User: The target is a PaaI family thioesterase from Alphaproteobacteria.

Target sequence: MNNSSQSAPPKIDVGKFLPIAIRENLGGAALSVDGDVAMLRYMPGEHLLNPVGIVFGGHIAGMIDDAAALITWFAGGKRPFATAQLSVNFLRAVKPGEALIAAAQLVGAGNRQAFVEVKLTREADGKPVATGSLVQTFTGDIRGDRTGEA

Starting minibinder: MKLTYDKAKSFAEDFVDRVEAAPEKTFDETANEVLDKMKAEGYSDIDLAELRIVFQMVWDALQ

Here is the predicted structure of the unmutated complex.
């Protein structure tokens, strides 16, 4: 082997710019974006379980936040934003191997804020496992210049 | 085709390599080269749109 590990200077760490790692960590994939609704599927892995063997509620909230971000980006004018408020109702425990469907709906957007509602259901039987309501604040200038903390 | 973290990282690294190899090109010219490759490999339009955002952030960091 030549000295390939030392043949060029270190490149920028692109990993820090990859929000898709959050979705992958949650076992998620985007299914569709159609009008004001995004659909996503989550298959939670064992690393998401709490000590009693069900999916930790913080990760359920993360799925809701992730799903909302997808619809706000596509339907909210492709502007940078941050979640300002996240409210979650946990309706049913989620066991390992239970696939979930998120339906995230942009219910309104203005110059400063977006309002999103998310329903998370069990794929196998359609029963709701959680709901979410979000307010997101559009931040900064286009090109990623943010007014708040990064 | 499922966009994993490792695949997304590889496409973002390809984007950086292309920026460095042809600094006279615009963002759109360079980003579209990688996005067209992703489309040819079967990645969804949603994946392409999300990766374009990443490419823009990377581009801005390189300026």
């Amino acid at each position: 082997m030549n000295n390939s590990s030392q043949s060029a200077p270190p490149k920028i760490d692109v990993g820090k710019f990859l929000p898709i790692a959050i979705r992958e960590n949650l076992g998620g994939a985007a299914l569709s974006v159609d009008g004001d609704v995004a659909m996503l599927r989550y298959m939670p892995g064992e690393h998401l379980l709490n000590p009693v063997g069900i999916v930790f509620g913080g990760h359920i909230a993360g799925m809701i936040d992730d799903a909302a971000a997808l619809i706000t980006w596509f339907a909210g004018g492709k502007r940078p934003f941050a979640t300002a408020q996240l409210s979650v109702n946990f309706l049913r425990a989620v066991k390992p191997g239970e696939a979930l469907i998120a339906a995230a709906q942009l219910v309104g957007a203005g110059n400063r804020q977006a309002f999103v509602e998310v329903k998370l259901t069990r794929e196998a039987d359609g029963k709701p496992v959680a709901t979410g309501s979000l307010v997101q604040t559009f931040t900064g200038d286009i090109r990623g210049d943010r007014t708040g903390e990064a | 085709m499922k966009l994993t973290y490792d695949k997304a990282k590889s496409f973002a690294e390809d984007f950086v390599d292309r920026v460095e190899a042809a600094p006279e090109k615009t963002f759109d010219e360079t980003a579209n080269e990688v996005l067209d490759k992703m489309k040819a490999e079967g990645y969804s339009d949603i994946d392409l749109a999300e990766l374009r955002i990443v490419f823009q952030m990377v581009w801005d960091a390189l300026q």

All structures and outcomes here come from computation, not experiment.

Binder V54, in helix 3, rests against target F17 and L18. Explain whether V54->Q gains or loses affinity.

Model: It gains a great deal of predicted affinity and becomes the working design. Q54 keeps target L18 but leaves F17, and the binder shifts, bringing its K9, I46 and E50 against target G15, R41 and R23, respectively. The longer, polar side chain may favor this new seating.

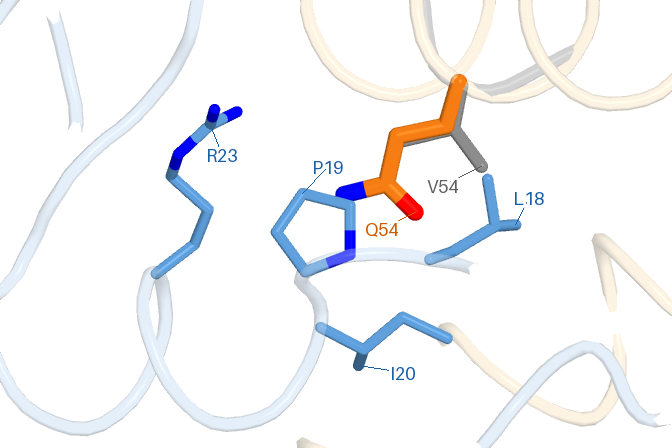
V54->Q near target L18, P19, I20 and R23, with the old side chain gray, the new one orange and target residues blue. Throughout, dashed lines are the polar contacts of just the one model drawn; only those that persist from model to model count as bonds in the text.

User: Binder I53, in helix 3, touches target A30, L31, S32 and F74. Does I53->L make a better binder?

Model: No, a much worse one is predicted. Leucine trades target L31 for V33, and binder I46 loses target R41. Isoleucine's branch near the backbone probably fits this target strand better.

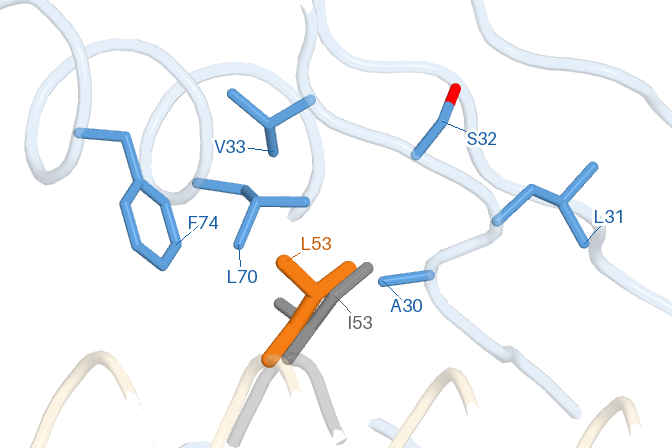
I53->L beside target A30, L31, S32, V33 and F74.

User: Binder Q54 contacts target L18. What happens to binding with Q54->K?

Model: Predicted binding deteriorates sharply, and no reliable bound arrangement emerges. A positive charge may be poorly tolerated beside the target's nonpolar L18.

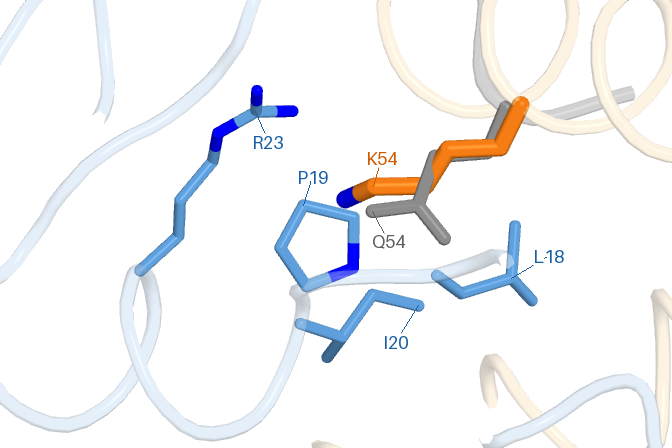
Q54->K with target L18, P19, I20 and R23.

User: Binder K9, in helix 1, lies against target G15. Would the K9->E mutant outcompete the working design?

Model: No, it is expected to lose badly, and its placement on the target is uncertain. Glutamate shortens the side chain and reverses its charge, and either change could be responsible.

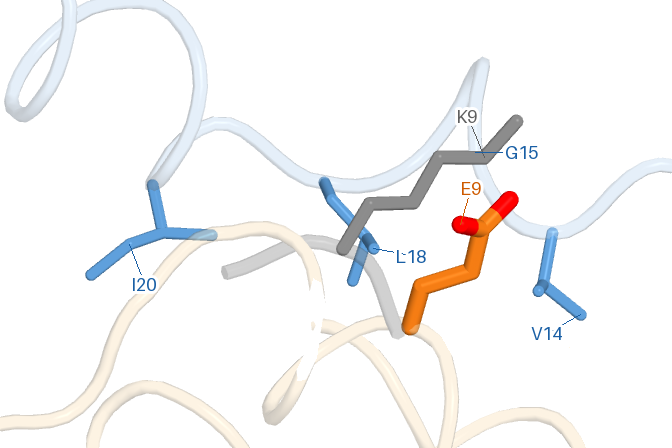
K9->E near target V14, G15, L18 and I20.

User: Binder E20, in helix 1, forms a salt bridge with target K11. Does E20->Q gain or lose affinity?

Model: Neither; predicted affinity is about the same, so E20 stays. Q20 makes no stable target contact. The bridge seems dispensable, perhaps because binder D17 can also pair with target K11.

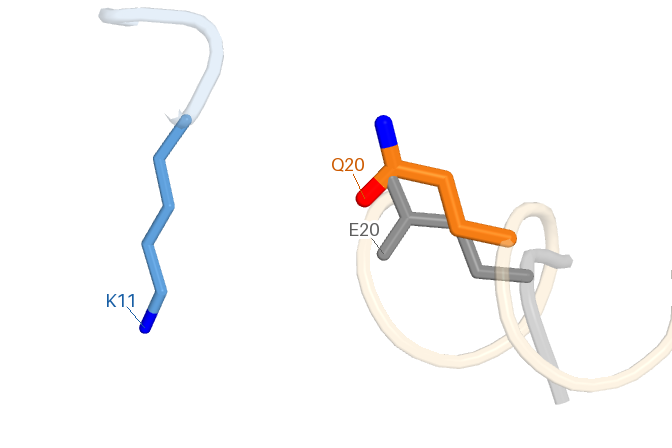
E20->Q beside target K11.

User: Binder E50, in helix 3, forms a salt bridge with target R23, touches A29 and hydrogen-bonds to the A30 backbone. Does E50->Y improve the binder?

Model: No, it is modelled as far worse, with no dependable binding position. Bulky, neutral tyrosine probably cannot replace a carboxylate that engages both a positive charge and the target backbone.

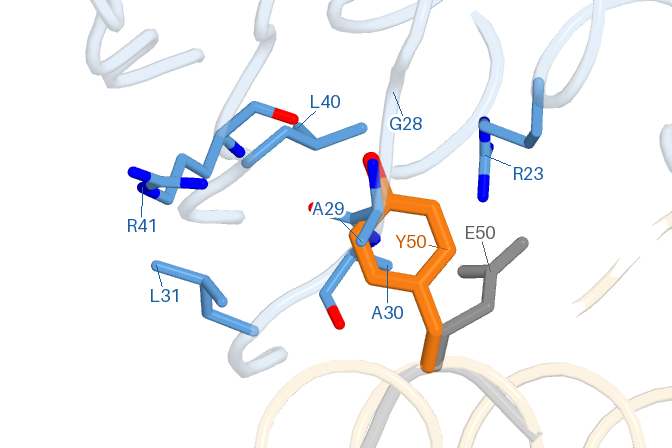
E50->Y with target R23, A29, A30 and R41.

User: Binder T4, in a loop, only grazes target E24. What happens to binding with T4->I?

Model: Computed binding deteriorates greatly. I4 still just brushes E24, while binder V16 and V58 lose target I12 and binder I46 loses target R41. The local contact does not explain these distant losses.

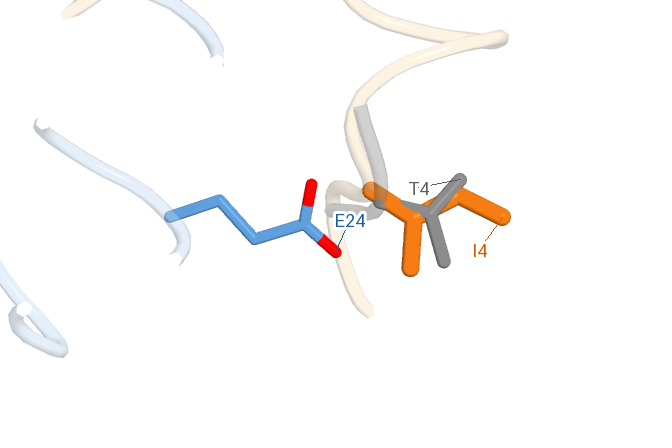
T4->I near target E24.

User: Returning to binder Q54, against target L18, would Q54->H outcompete the working design?

Model: No, it is predicted to fall far behind. H54 touches target F17, L18 and P19 and hydrogen-bonds to the F17 backbone, but the binder shifts, and its K9, I46 and E50 give up the packing gained with glutamine. The ring seems to win local contacts at the expense of overall fit.

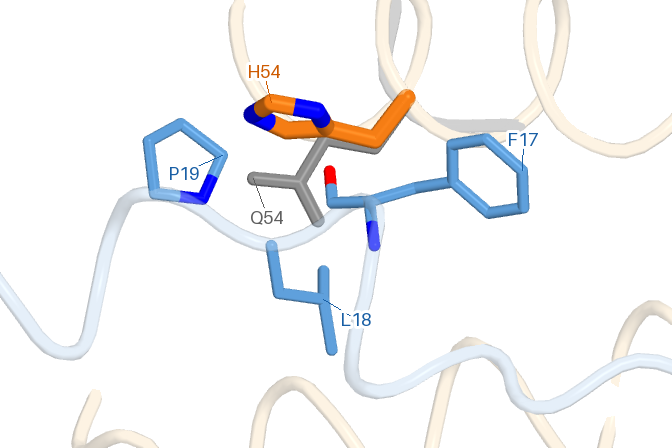
Q54->H beside target F17, L18 and P19.

User: Binder A12, in helix 1, sits against target V14. Explain whether A12->S gains or loses affinity.

Model: It loses substantial predicted affinity. S12 still meets V14, but binder V16 and V58 leave target I12, and binder I46 leaves target R41, although binder L62 picks up I12. A hydroxyl probably suits this nonpolar spot poorly.

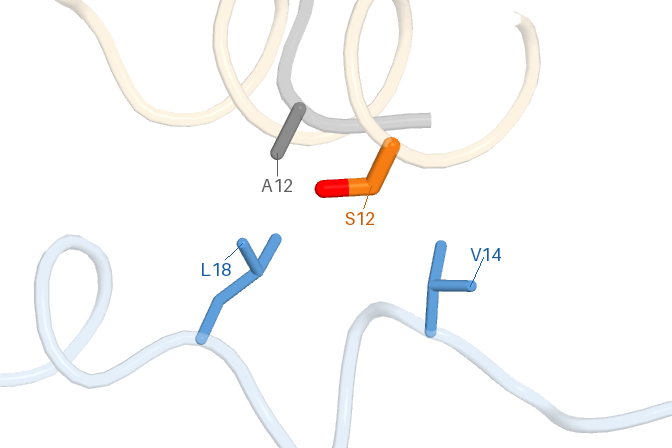
A12->S with target V14 and L18.

User: Binder D60, in helix 3, makes a salt bridge with target K78. Does D60->R make a better binder?

Model: No, the prediction is little different, and D60 stays. R60 loses the bridge but lies against target F74 and K78, with a backbone hydrogen bond to K78. These contacts may offset the lost charge pairing.

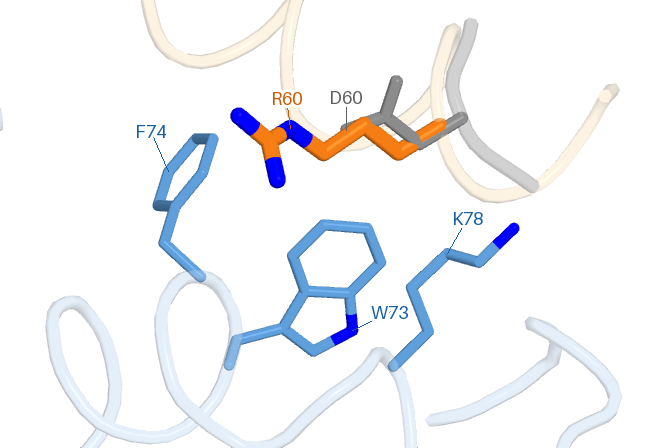
D60->R near target W73, F74 and K78.

User: What happens to binding when A12->G removes the binder methyl group that meets target V14?

Model: Binding is expected to deteriorate severely, and the binder cannot be placed with confidence. Glycine probably sacrifices nonpolar packing while also loosening helix 1.

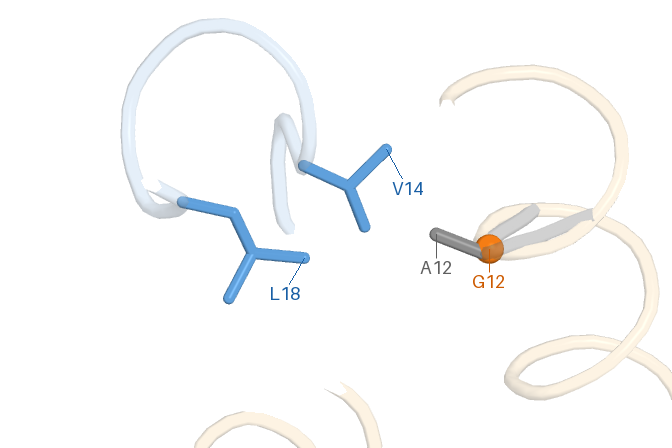
A12->G beside target V14 and L18.

User: Would E20->D, shortening the binder side chain that pairs with target K11, outcompete the working design?

Model: Plausibly not; they look evenly matched in the predictions, and E20 is kept. Aspartate retains the charge but holds no steady contact, again suggesting that this bridge adds little.

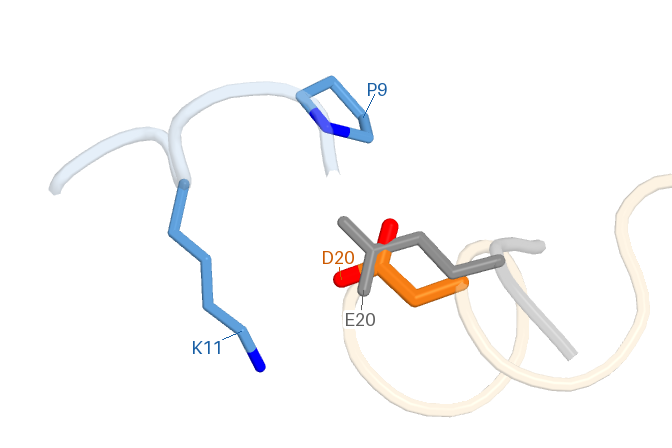
E20->D with target P9 and K11.

User: D60->E lengthens the binder's salt-bridge partner for target K78. Does it gain or lose affinity?

Model: Neither; computed affinity is roughly conserved, so D60 remains. E60 touches K78 without forming the bridge, which suggests that this pairing is also optional.

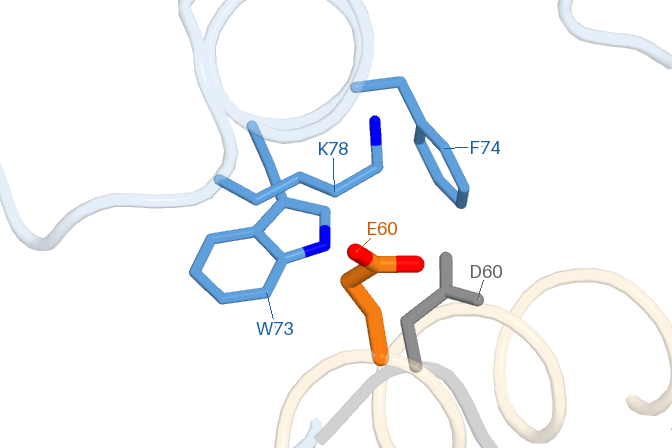
D60->E beside target W73, F74 and K78.

User: Binder M57, in helix 3, nestles among target L18, P19, W73 and F74. Does M57->T make a better binder?

Model: No, a far worse one is predicted. The binder shifts and T57 touches only target K16, while binder Y5, K9 and I46 lose target I20, G15 and R41, respectively. Threonine is probably too short and polar to span the hydrophobic patch.

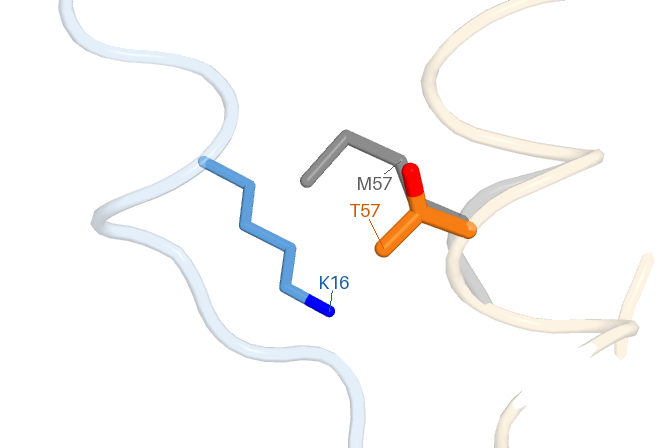
M57->T near target K16.

User: Binder A49, in helix 3, lightly brushes target A30 and L31. What happens to binding with A49->M?

Model: Modelled binding deteriorates steeply, with no trustworthy arrangement of the complex. Light contact need not mean spare room, and methionine may crowd the target strand.

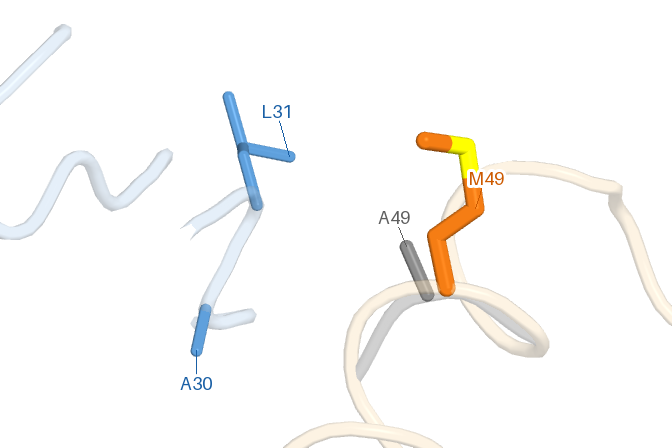
A49->M with target A30 and L31.

User: Would A12->Y, putting a ring where the binder meets target V14, outcompete the working design?

Model: No, it is predicted to lose by a wide margin, and its position is unresolved. Tyrosine is probably too large. Together with serine and glycine, it points to a site that needs a small, nonpolar side chain.

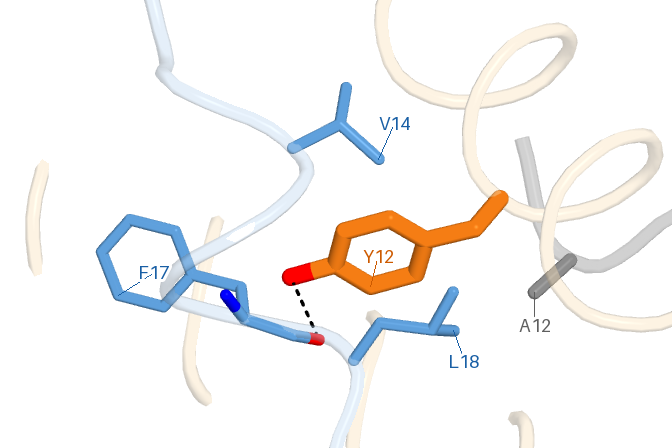
A12->Y near target V14, F17 and L18.

User: Q54->D places an acid at the binder's contact with target L18. Explain whether it gains or loses affinity.

Model: It loses heavily in predicted affinity. D54 touches target L18 and P19, but the binder moves, and its K9 and I46 leave target G15 and R41. Since valine, lysine and histidine also trail glutamine, a flexible, neutral, polar side chain seems to fit here.

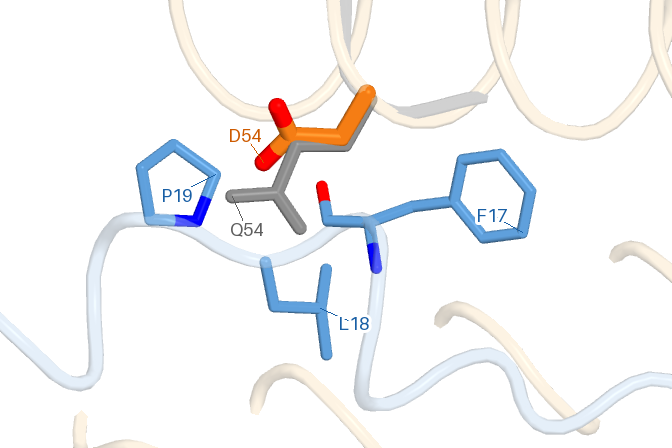
Q54->D beside target F17, L18 and P19.

User: Binder V16, in helix 1, leans on I12 in a target loop. Does V16->Q make a better binder?

Model: Yes, it is predicted to, and this mutant becomes the working design. Q16 keeps target I12, hydrogen-bonds to its backbone and reaches K11. Binder V58 moves from target I12 to L18, while binder L62 takes up I12. The amide probably helps by securing the loop with a bond that valine's side chain cannot make.

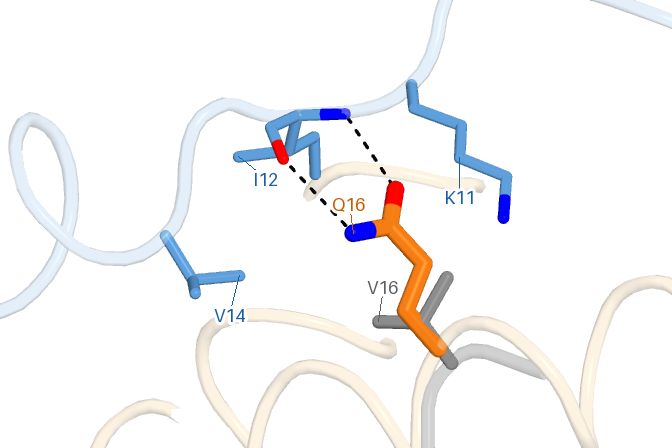
V16->Q with target K11, I12 and V14.

User: Which design is best overall?

Model: The V16->Q/V54->Q mutant, which has a confidently modelled interface and is predicted to bind far better than the starting design.

Final sequence: MKLTYDKAKSFAEDFQDRVEAAPEKTFDETANEVLDKMKAEGYSDIDLAELRIQFQMVWDALQ

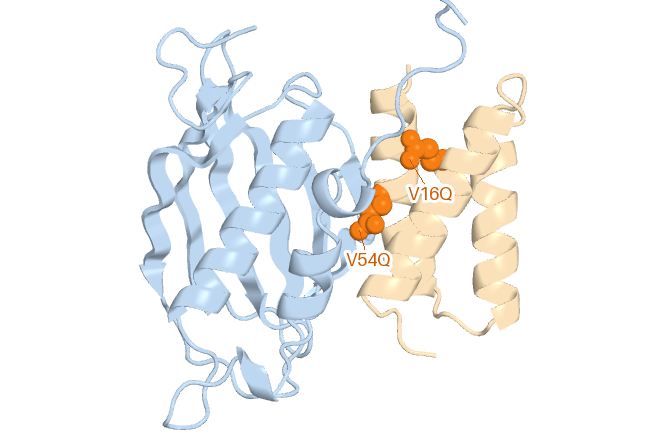
The whole final complex, with the target pale blue, the binder pale orange and the V16->Q/V54->Q side chains as orange spheres.

User: What does this target want from a binder?

Model: On binder helix 3, the predictions favor a long hydrophobic M57 for target L18, P19, W73 and F74, a beta-branched I53 against the A30 to S32 strand, and an acidic E50 for target R23 and the A30 backbone. Neutral, polar Q54 beside target L18 appears to set how the binder sits.

On helix 1, they favor a small A12 against target V14, a Q16 amide that reaches the backbone of target I12, and lysine over glutamate at position 9. Binder positions 20 and 60 tolerate the substitutions tried, even without their salt bridges.

They argue against bulk at binder positions 12 and 49, glycine or serine at 12, tyrosine at 50, charge or a ring at 54, and a short polar residue at 57. Even the conservative I53->L and the peripheral T4->I are costly in the models, and extra local contacts seem to offer little when they unseat the rest of the interface.